# A nanobody against a Staphylococcus phage protein, mutation by mutation

The starting design was a 122-residue nanobody (VHH), modelled against a Staphylococcus phage protein with its CDRs and part of its framework lying across a helix and a neighboring loop.

Target sequence: MNCQTESVVRLCVRYAEQLSVFEEFTVLDILGDISVDQISDSTLYYICEKFYLLVLQNNVMGVKIIENNMETVCEVKYKKMF

Starting nanobody: QVQLVESGGGLVQAGASLRLSCAASGSINIDSIITAGWYRQAPGKQRELVAAILWDEDYSNYADSVKGRFTISRDRAKNMVYLQMNSLKPEDTAVYYCNFLHPEGRPVKFSWGQGTQVTVSS

Predicted structure:
């Protein structure tokens, strides 16, 4: 996995940490908001997977999983709790 | 195809304990599991995280409402995940689902069980 993809993951984390309290989002929402498009499906799923793992590890400040009933990791819904 | 089967649910009194088990079977690639987790859904609510564990690391995450009462664990050799639930409260009443995050082909995906009912009466 290349350094540019890891930079996108870190940008997603910083963006999520700056969201308003109680804002709900998916990784796809963040990627749209920071104008990251034109990426392959495999790169997209890698970003979604890494973000999910960082949230589980408490490495995304104030962010929790609020809904996960789907097969794809890009559809996990998160919430800024603080 | 991955098949997940939960067991160990039931009706208990407040303060009791239950141990949930989740078995992965079928044509799972046991070296490919990334995370395992337990979620719960009460009527009219969204399916919420209860506990998750990184498969290859000694790291677990818990919802605040269950910290200190619930313990997730796994047996990597048997592809089993468990949830020990102590000091159960009526608000723990829900259908409990296990999941695994794993690469079944591309992309990675979650596999879910059918759920097991836990009911805690006062």
């Amino acid at each position: 996995m290349n350094c540019q993809t890891e930079s996108v993951v870190r940008l997603c984390v910083r963006y999520a940490e700056q969201l308003s309290v109680f804002e709900e989002f998916t990784v796809l929402d963040i990627l749209g908001d920071i104008s990251v498009d034109q990426i392959s499906d495999s790169t997209l799923y890698y970003i979604c997977e890494k973000f999910y793992l960082l949230v589980l590890q408490n490495n995304v400040m104030g962010v929790k999983i609020i809904e996960n009933n789907m097969e794809t990791v890009c559809e996990v819904k998160y919430k800024k709790m603080f | 195809q991955v098949q997940l089967v939960e067991s160990g649910g039931g009706l208990v009194q407040a303060g009791a304990s239950l141990r949930l088990s989740c078995a992965a079977s079928g044509s799972i690639n046991i070296d490919s599991i990334i995370t395992a987790g337990w979620y719960r859904q009460a009527p009219g609510k969204q399916r919420e995280l209860v506990a998750a564990i990184l498969w290859d690391e000694d790291y677990s995450n818990y919802a605040d409402s269950v910290k200190g009462r619930f313990t997730i664990s796994r047996d990597r050799a048997k592809n089993m995940v468990y949830l020990q639930m102590n000091s159960l409260k009526p608000e723990d009443t829900a259908v409990y689902y296990c999941n695994f995050l794993h690469p079944e082909g591309r992309p990675v995906k979650f596999s879910w069980g059918q759920g097991t009912q836990v009911t805690v009466s006062s």

Residues are numbered sequentially along each chain, without an antibody numbering scheme. In CDR1, I34 and T35 rested on the target's helical residues L53 and L56. In CDR2, A52, L54, Y59 and N61 gathered around target L56, Q57 and N58, where that helix ends. CDR3 placed L101 against target Y52, P107 against target Y45, and F110 among target Y52, N68, E71, T72, V73 and V76. Framework residues Y39, Q46, R47 and W112 met the target's stretch from E67 to M70.

Every effect described here came from a structure prediction model's scoring of the interface, so structures and outcomes alike were computed rather than measured. Each mutant was made from, and compared with, the best design up to that point, called the current lead.

## CDR2 and the end of the target helix

L54S, in CDR2, was predicted to weaken binding. The leucine had leaned against target Q57, whereas serine made no consistent contact with the target. Nearby, the nanobody's Y59 also lost its hydrogen bonds to target N58 and the backbone of Q57. A small polar side chain probably left too little bulk to meet the helix and hold the rest of CDR2 in position.

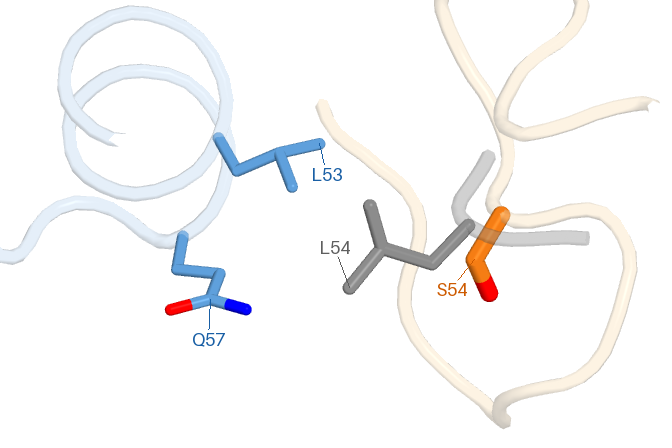
L54S near target L53 and Q57, with the old side chain in gray, the new one in orange and the target's residues in blue. Throughout, dashed lines are the polar contacts of just the one model drawn; the text follows the consensus of the predictions, so the two can differ.

N61D, also in CDR2, gave a far poorer predicted binder. Asparagine had lain against target L56 and formed hydrogen bonds with its backbone and with target N58. With aspartate, the model could not place the nanobody reliably. The two side chains are almost the same shape, but aspartate is negatively charged and cannot donate a hydrogen bond. Backbone carbonyls exposed at the C-terminal end of a helix suit a donor, which may explain why so small a change cost so much.

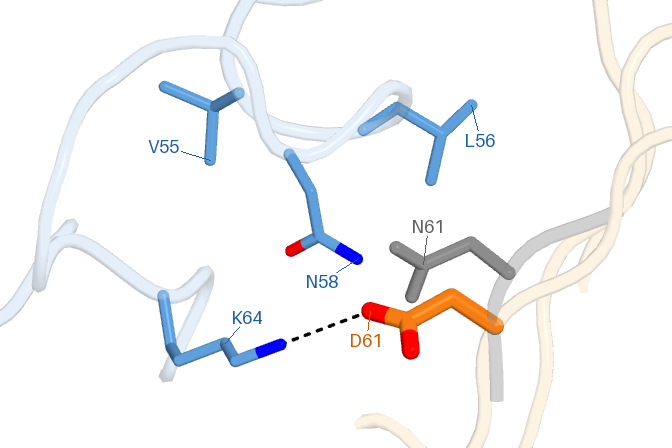
N61D with target V55, L56, N58 and K64.

The L54I mutant was predicted to bind more tightly and became the current lead. Where leucine had reached only target Q57, isoleucine met L53, L56 and Q57. Elsewhere, nanobody T35 gained contact with target Y52, and nanobody E57 formed a hydrogen bond with target Q57. Isoleucine is the same size as leucine but branches closer to the backbone, so the gain likely came from a shape that fitted this face of the helix more closely.

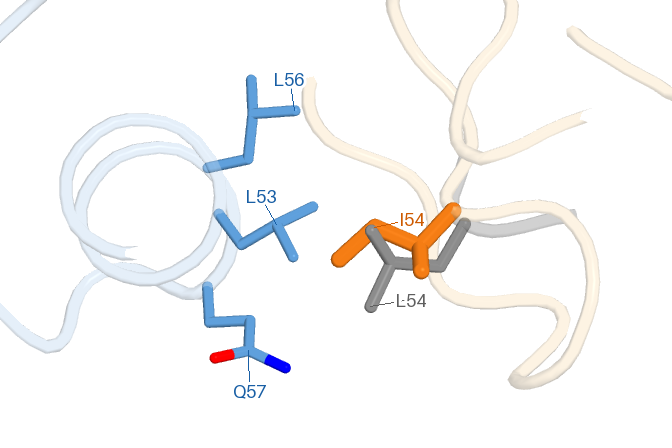
L54I alongside target L53, L56 and Q57.

I34S/Y59T, which changed CDR1 and CDR2 together, was computed to be favorable, and both mutations were carried forward. At position 34, a hydrophobic contact with target L53 gave way to a hydrogen bond from serine to target E49. At position 59, threonine stayed against target Q57 but lacked the tyrosine's hydrogen bond to that residue's backbone. Nanobody L101 also picked up target V73. A hydroxyl is a sensible partner for a glutamate, but neither mutation was tried alone, so the gain belonged to the pair.

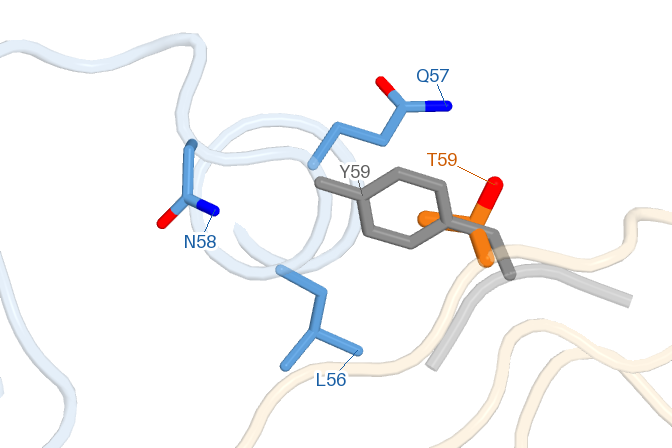
Y59T, one half of I34S/Y59T, with target L56, Q57 and N58.

## CDR1 and CDR3 around target E49 and Y52

With T35M/F110Y, in CDR1 and CDR3, predicted binding was much weaker. In the current lead, T35 touched target Y52 and L56, while F110 nestled among target Y52, N68, E71, T72, V73 and V76 and shared a backbone hydrogen bond with E71. The mutant had no trustworthy bound arrangement to inspect. Methionine may have been too long for the space beside the helix, or the tyrosine hydroxyl may have found no room or partner in the phenylalanine's site.

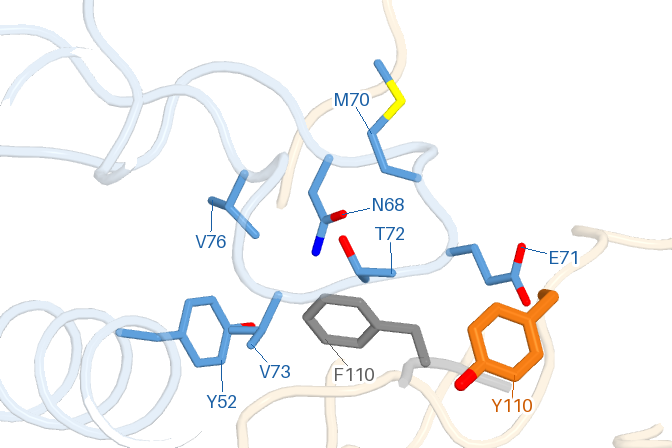
F110Y overlaid on the earlier design's pose, among target residues including Y52, N68, V73 and V76.

S34R left predicted binding about the same, so serine stayed. Arginine lay against target E49 and formed a salt bridge with it in place of the serine's hydrogen bond. A charge pair can look like an upgrade, but the cost of stripping away water and ordering a long, flexible side chain may have cancelled the attraction.

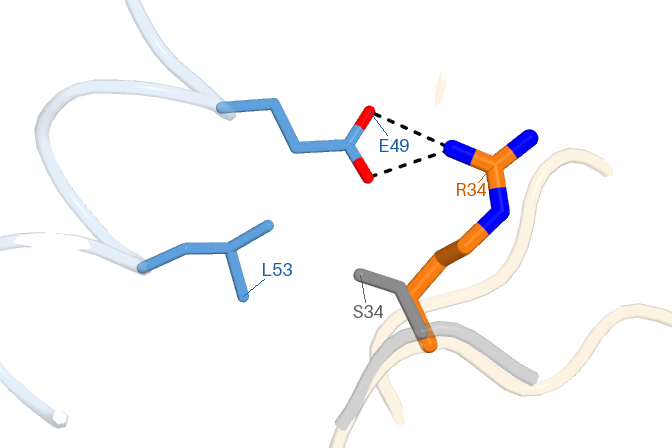
S34R beside target E49 and L53.

T35R/F110M was predicted to bind far more weakly. The model found no dependable placement for the mutant, so the fate of the contacts made by T35 and F110 could not be followed. Arginine would have brought a bulky, charged group to the largely nonpolar surface of target Y52 and L56. Methionine would have kept position 110 hydrophobic while giving up the flat, rigid ring. Either could have been responsible.

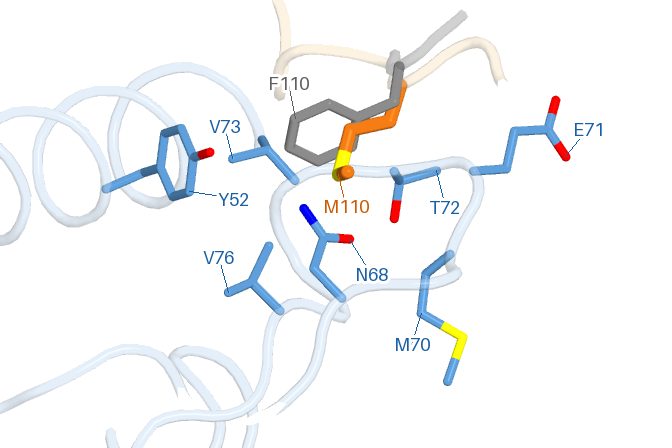
F110M superimposed on the earlier design's pose, with target residues including Y52, N68, E71 and V73.

V108S, in CDR3, was computed to be roughly neutral and was not kept. Valine had touched target Y45, E49 and V73, with a backbone hydrogen bond to V73. Serine traded these for a hydrogen bond to E49, and nanobody L101 came into contact with E49 as well. The new interactions seemed to make up for the old ones, suggesting that this mixed patch could accept either a small nonpolar side chain or a small polar one.

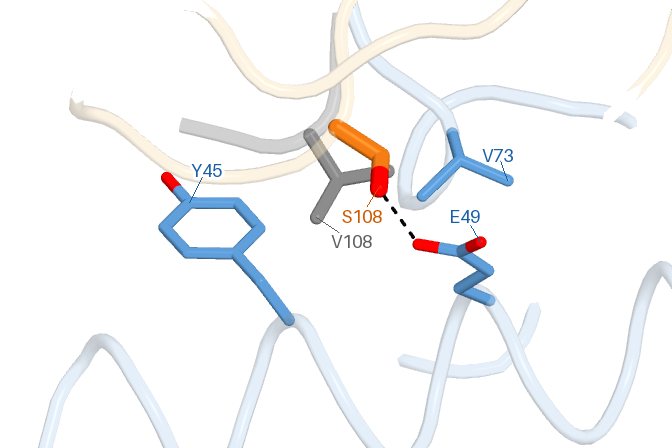
V108S with target Y45, E49 and V73.

P107K, one position earlier in CDR3, was predicted to strengthen binding and joined the current lead. Lysine rested on target Y45 as proline had, and the new contact came from its neighbor, nanobody R106, which reached target D41. Proline restricts the backbone, so replacing it may have let the loop settle closer to the target. The lysine itself formed no salt bridge, which gave little reason to credit its charge.

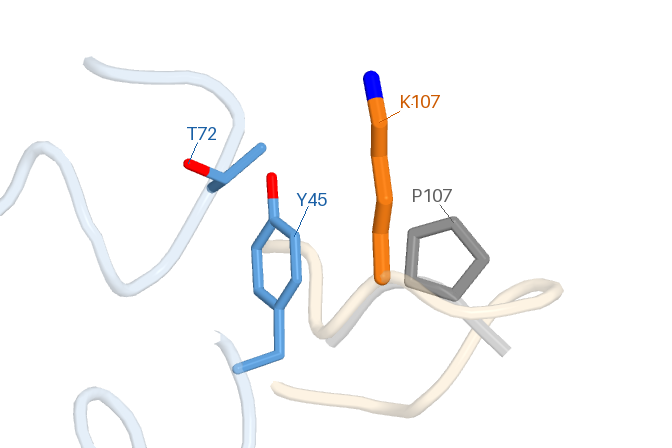
P107K near target Y45 and T72.

## Along the helical face, from Q57 to D41

I54T, back in CDR2, made a poorer predicted binder. Isoleucine had covered target L53, L56 and Q57, while threonine only grazed L53 and Q57. Threonine branches at the same carbon as isoleucine but is smaller and polar, so branching alone was apparently not enough. Together with the serine and leucine results, this pointed to a need for nonpolar bulk as well as a suitable shape.

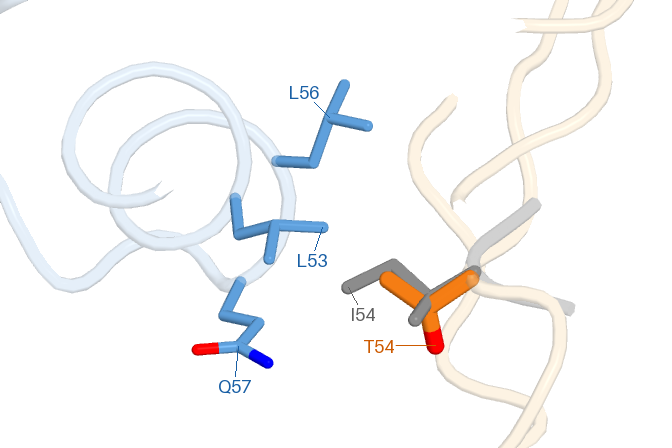
I54T next to target L53, L56 and Q57.

R106G/K107P was computed to be unfavorable. Glycine lost the arginine's contact with target D41, while the restored proline still lay against target Y45. Further along CDR3, V108 lost its contacts with target Y45 and V73, including the backbone hydrogen bond, although F110 gained contact with target E71. A flexible glycine beside a rigid proline may have reshaped the loop. Because the pair also undid an earlier favorable mutation, the glycine's share of the loss was unclear.

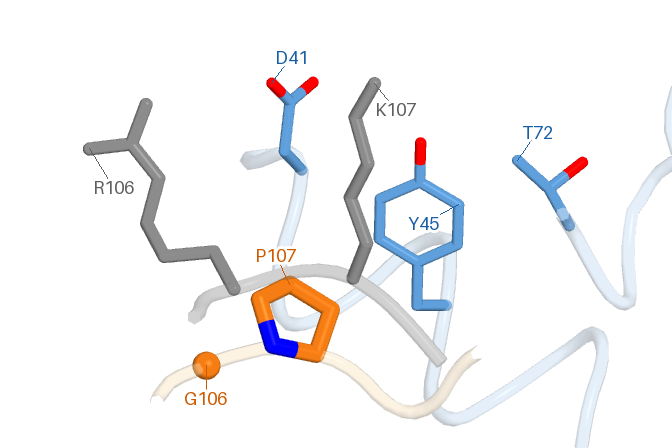
R106G/K107P with target D41, Y45 and T72.

For S34N/T59R, predicted binding was weaker. Asparagine kept the hydrogen bond to target E49, and arginine made fuller contact with target Q57, which threonine only brushed in the current lead. However, nanobody E57 lost its hydrogen bond to target Q57. The long arginine may have disturbed that pairing, though a cost from the asparagine could not be excluded.

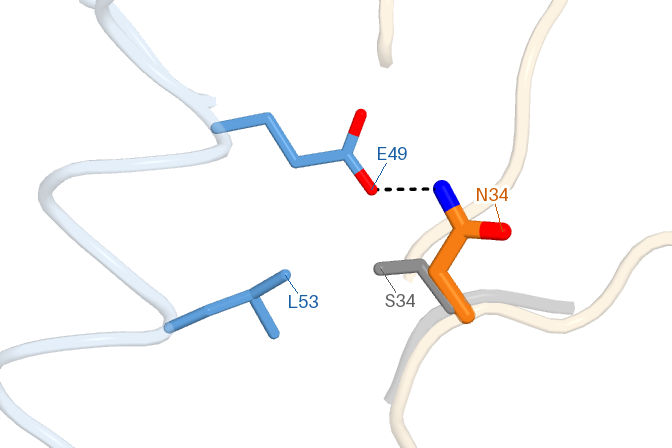
S34N, from S34N/T59R, beside target E49 and L53.

## The CDR3 contact surface and the interface rim

The V108W/F110K mutant was a much poorer predicted binder. Both original residues had combined nonpolar contact with a backbone hydrogen bond, V108 to target V73 and F110 to target E71. No reliable complex emerged once they were replaced. Tryptophan may have crowded the space by target Y45 and E49, and lysine would have put a charge into a site lined partly by target Y52, V73 and V76. The two effects could not be separated.

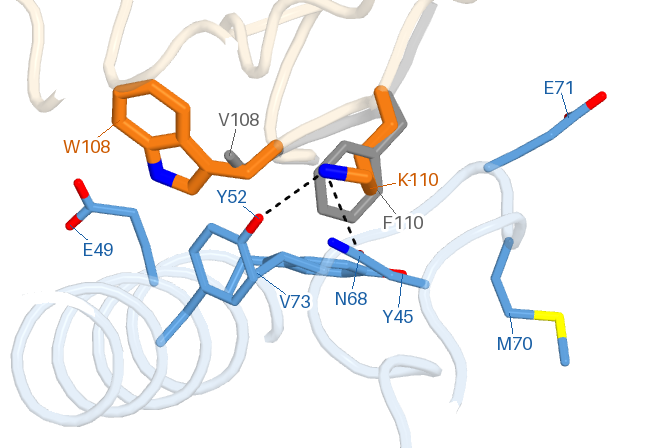
V108W/F110K among target residues including Y45, E49, Y52, E71 and V73.

R106K made no appreciable difference to predicted binding, and arginine was retained. Lysine lay against target D41 just as arginine had. Both are long and positively charged, so this contact did not appear to depend on arginine's particular head group.

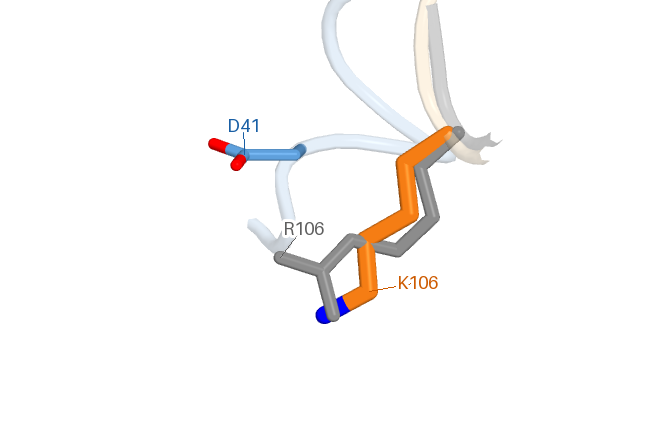
R106K next to target D41.

S34R, tried again now that the current lead carried K107, was predicted to bind about as tightly as that lead. Once more, arginine replaced the hydrogen bond to target E49 with side-chain contact and a salt bridge. Serine stayed, and the repeat supported the view that a charge pair here offered no net advantage over a hydroxyl.

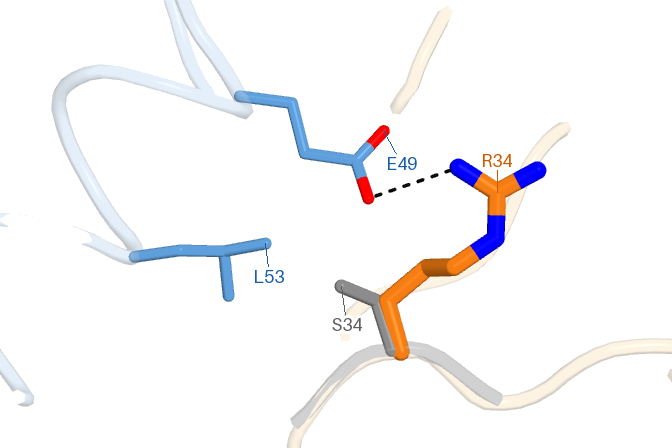
S34R in the K107 background, with target E49 and L53.

F110S was predicted to weaken binding greatly. Phenylalanine had sat between target Y52, N68, T72, V73 and V76, and without it the model could not settle on a convincing complex. Serine could in principle still make the backbone hydrogen bond to target E71, so the missing ring was the likely cause. This single mutation showed that a change at position 110 could be enough for a large loss, though it did not establish the cause in the earlier double mutants.

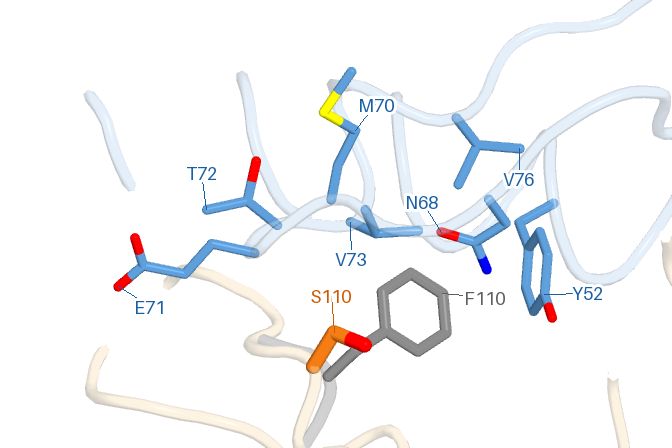
F110S placed on the earlier design's pose, with target residues including Y52, N68, T72, V73 and V76.

K107E/K109R, in CDR3, was computed to be about neutral and was not adopted. Glutamate kept the contact with target Y45 and added a hydrogen bond to it. Arginine preserved the salt bridge that K109 had made with target E71, but rested against target T72 instead of E71. Tolerance of a charge reversal fitted the idea that P107K had helped by removing proline, although the two mutations could have offset each other.

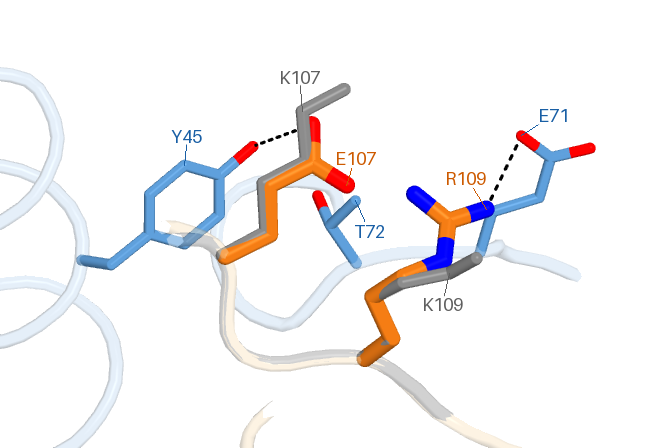
K107E/K109R with target Y45, E71 and T72.

With S60G, in CDR2, predicted binding was essentially unchanged, and serine remained. It had only skimmed target L56, and glycine made no persistent contact. There was probably little to lose at this position, even though it sat directly beside the sensitive N61.

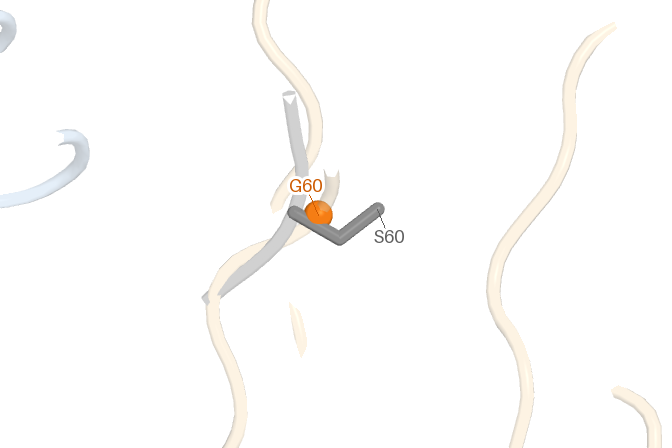
S60G, with no target residue near enough to be drawn.

## The interface as a whole

The best design overall was I34S/L54I/Y59T/P107K. It was predicted to bind far more tightly than the starting nanobody, and its interface was modelled with confidence.

Final nanobody: QVQLVESGGGLVQAGASLRLSCAASGSINIDSISTAGWYRQAPGKQRELVAAIIWDEDTSNYADSVKGRFTISRDRAKNMVYLQMNSLKPEDTAVYYCNFLHPEGRKVKFSWGQGTQVTVSS

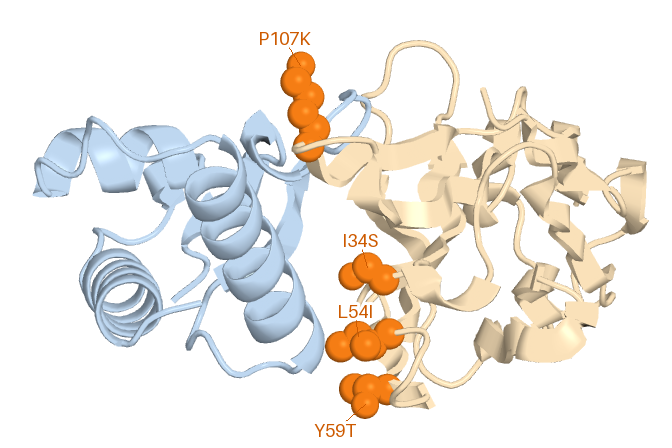
The whole final complex, with the target in pale blue, the nanobody in pale orange and the side chains of I34S/L54I/Y59T/P107K as orange spheres.

The predictions favored a binder that held two regions of this target. In the site between target Y52, N68, V73 and V76, they favored phenylalanine at nanobody position 110, with CDR3 backbone hydrogen bonds to target E71 and V73 alongside. At the end of the helix, they favored isoleucine at position 54 against target L53, L56 and Q57, and the neutral, hydrogen-bond-donating asparagine at position 61. Framework Y39, R47 and W112 also met the target's loop around N68 and N69, but were never varied.

The surrounding nanobody positions were more forgiving. Serine or arginine served at 34, arginine or lysine at 106, and valine or serine at 108, while lysine was preferred to proline at 107. An added salt bridge did not by itself strengthen predicted binding.

The predictions argued against small polar side chains at 54 or 110, aspartate at 61, a glycine and proline pair at 106 and 107, and the S34N/T59R combination. Every mutant that replaced F110 was a far poorer predicted binder. Larger residues at 35 and 108 appeared only in those mutants, so their own effects remained unknown.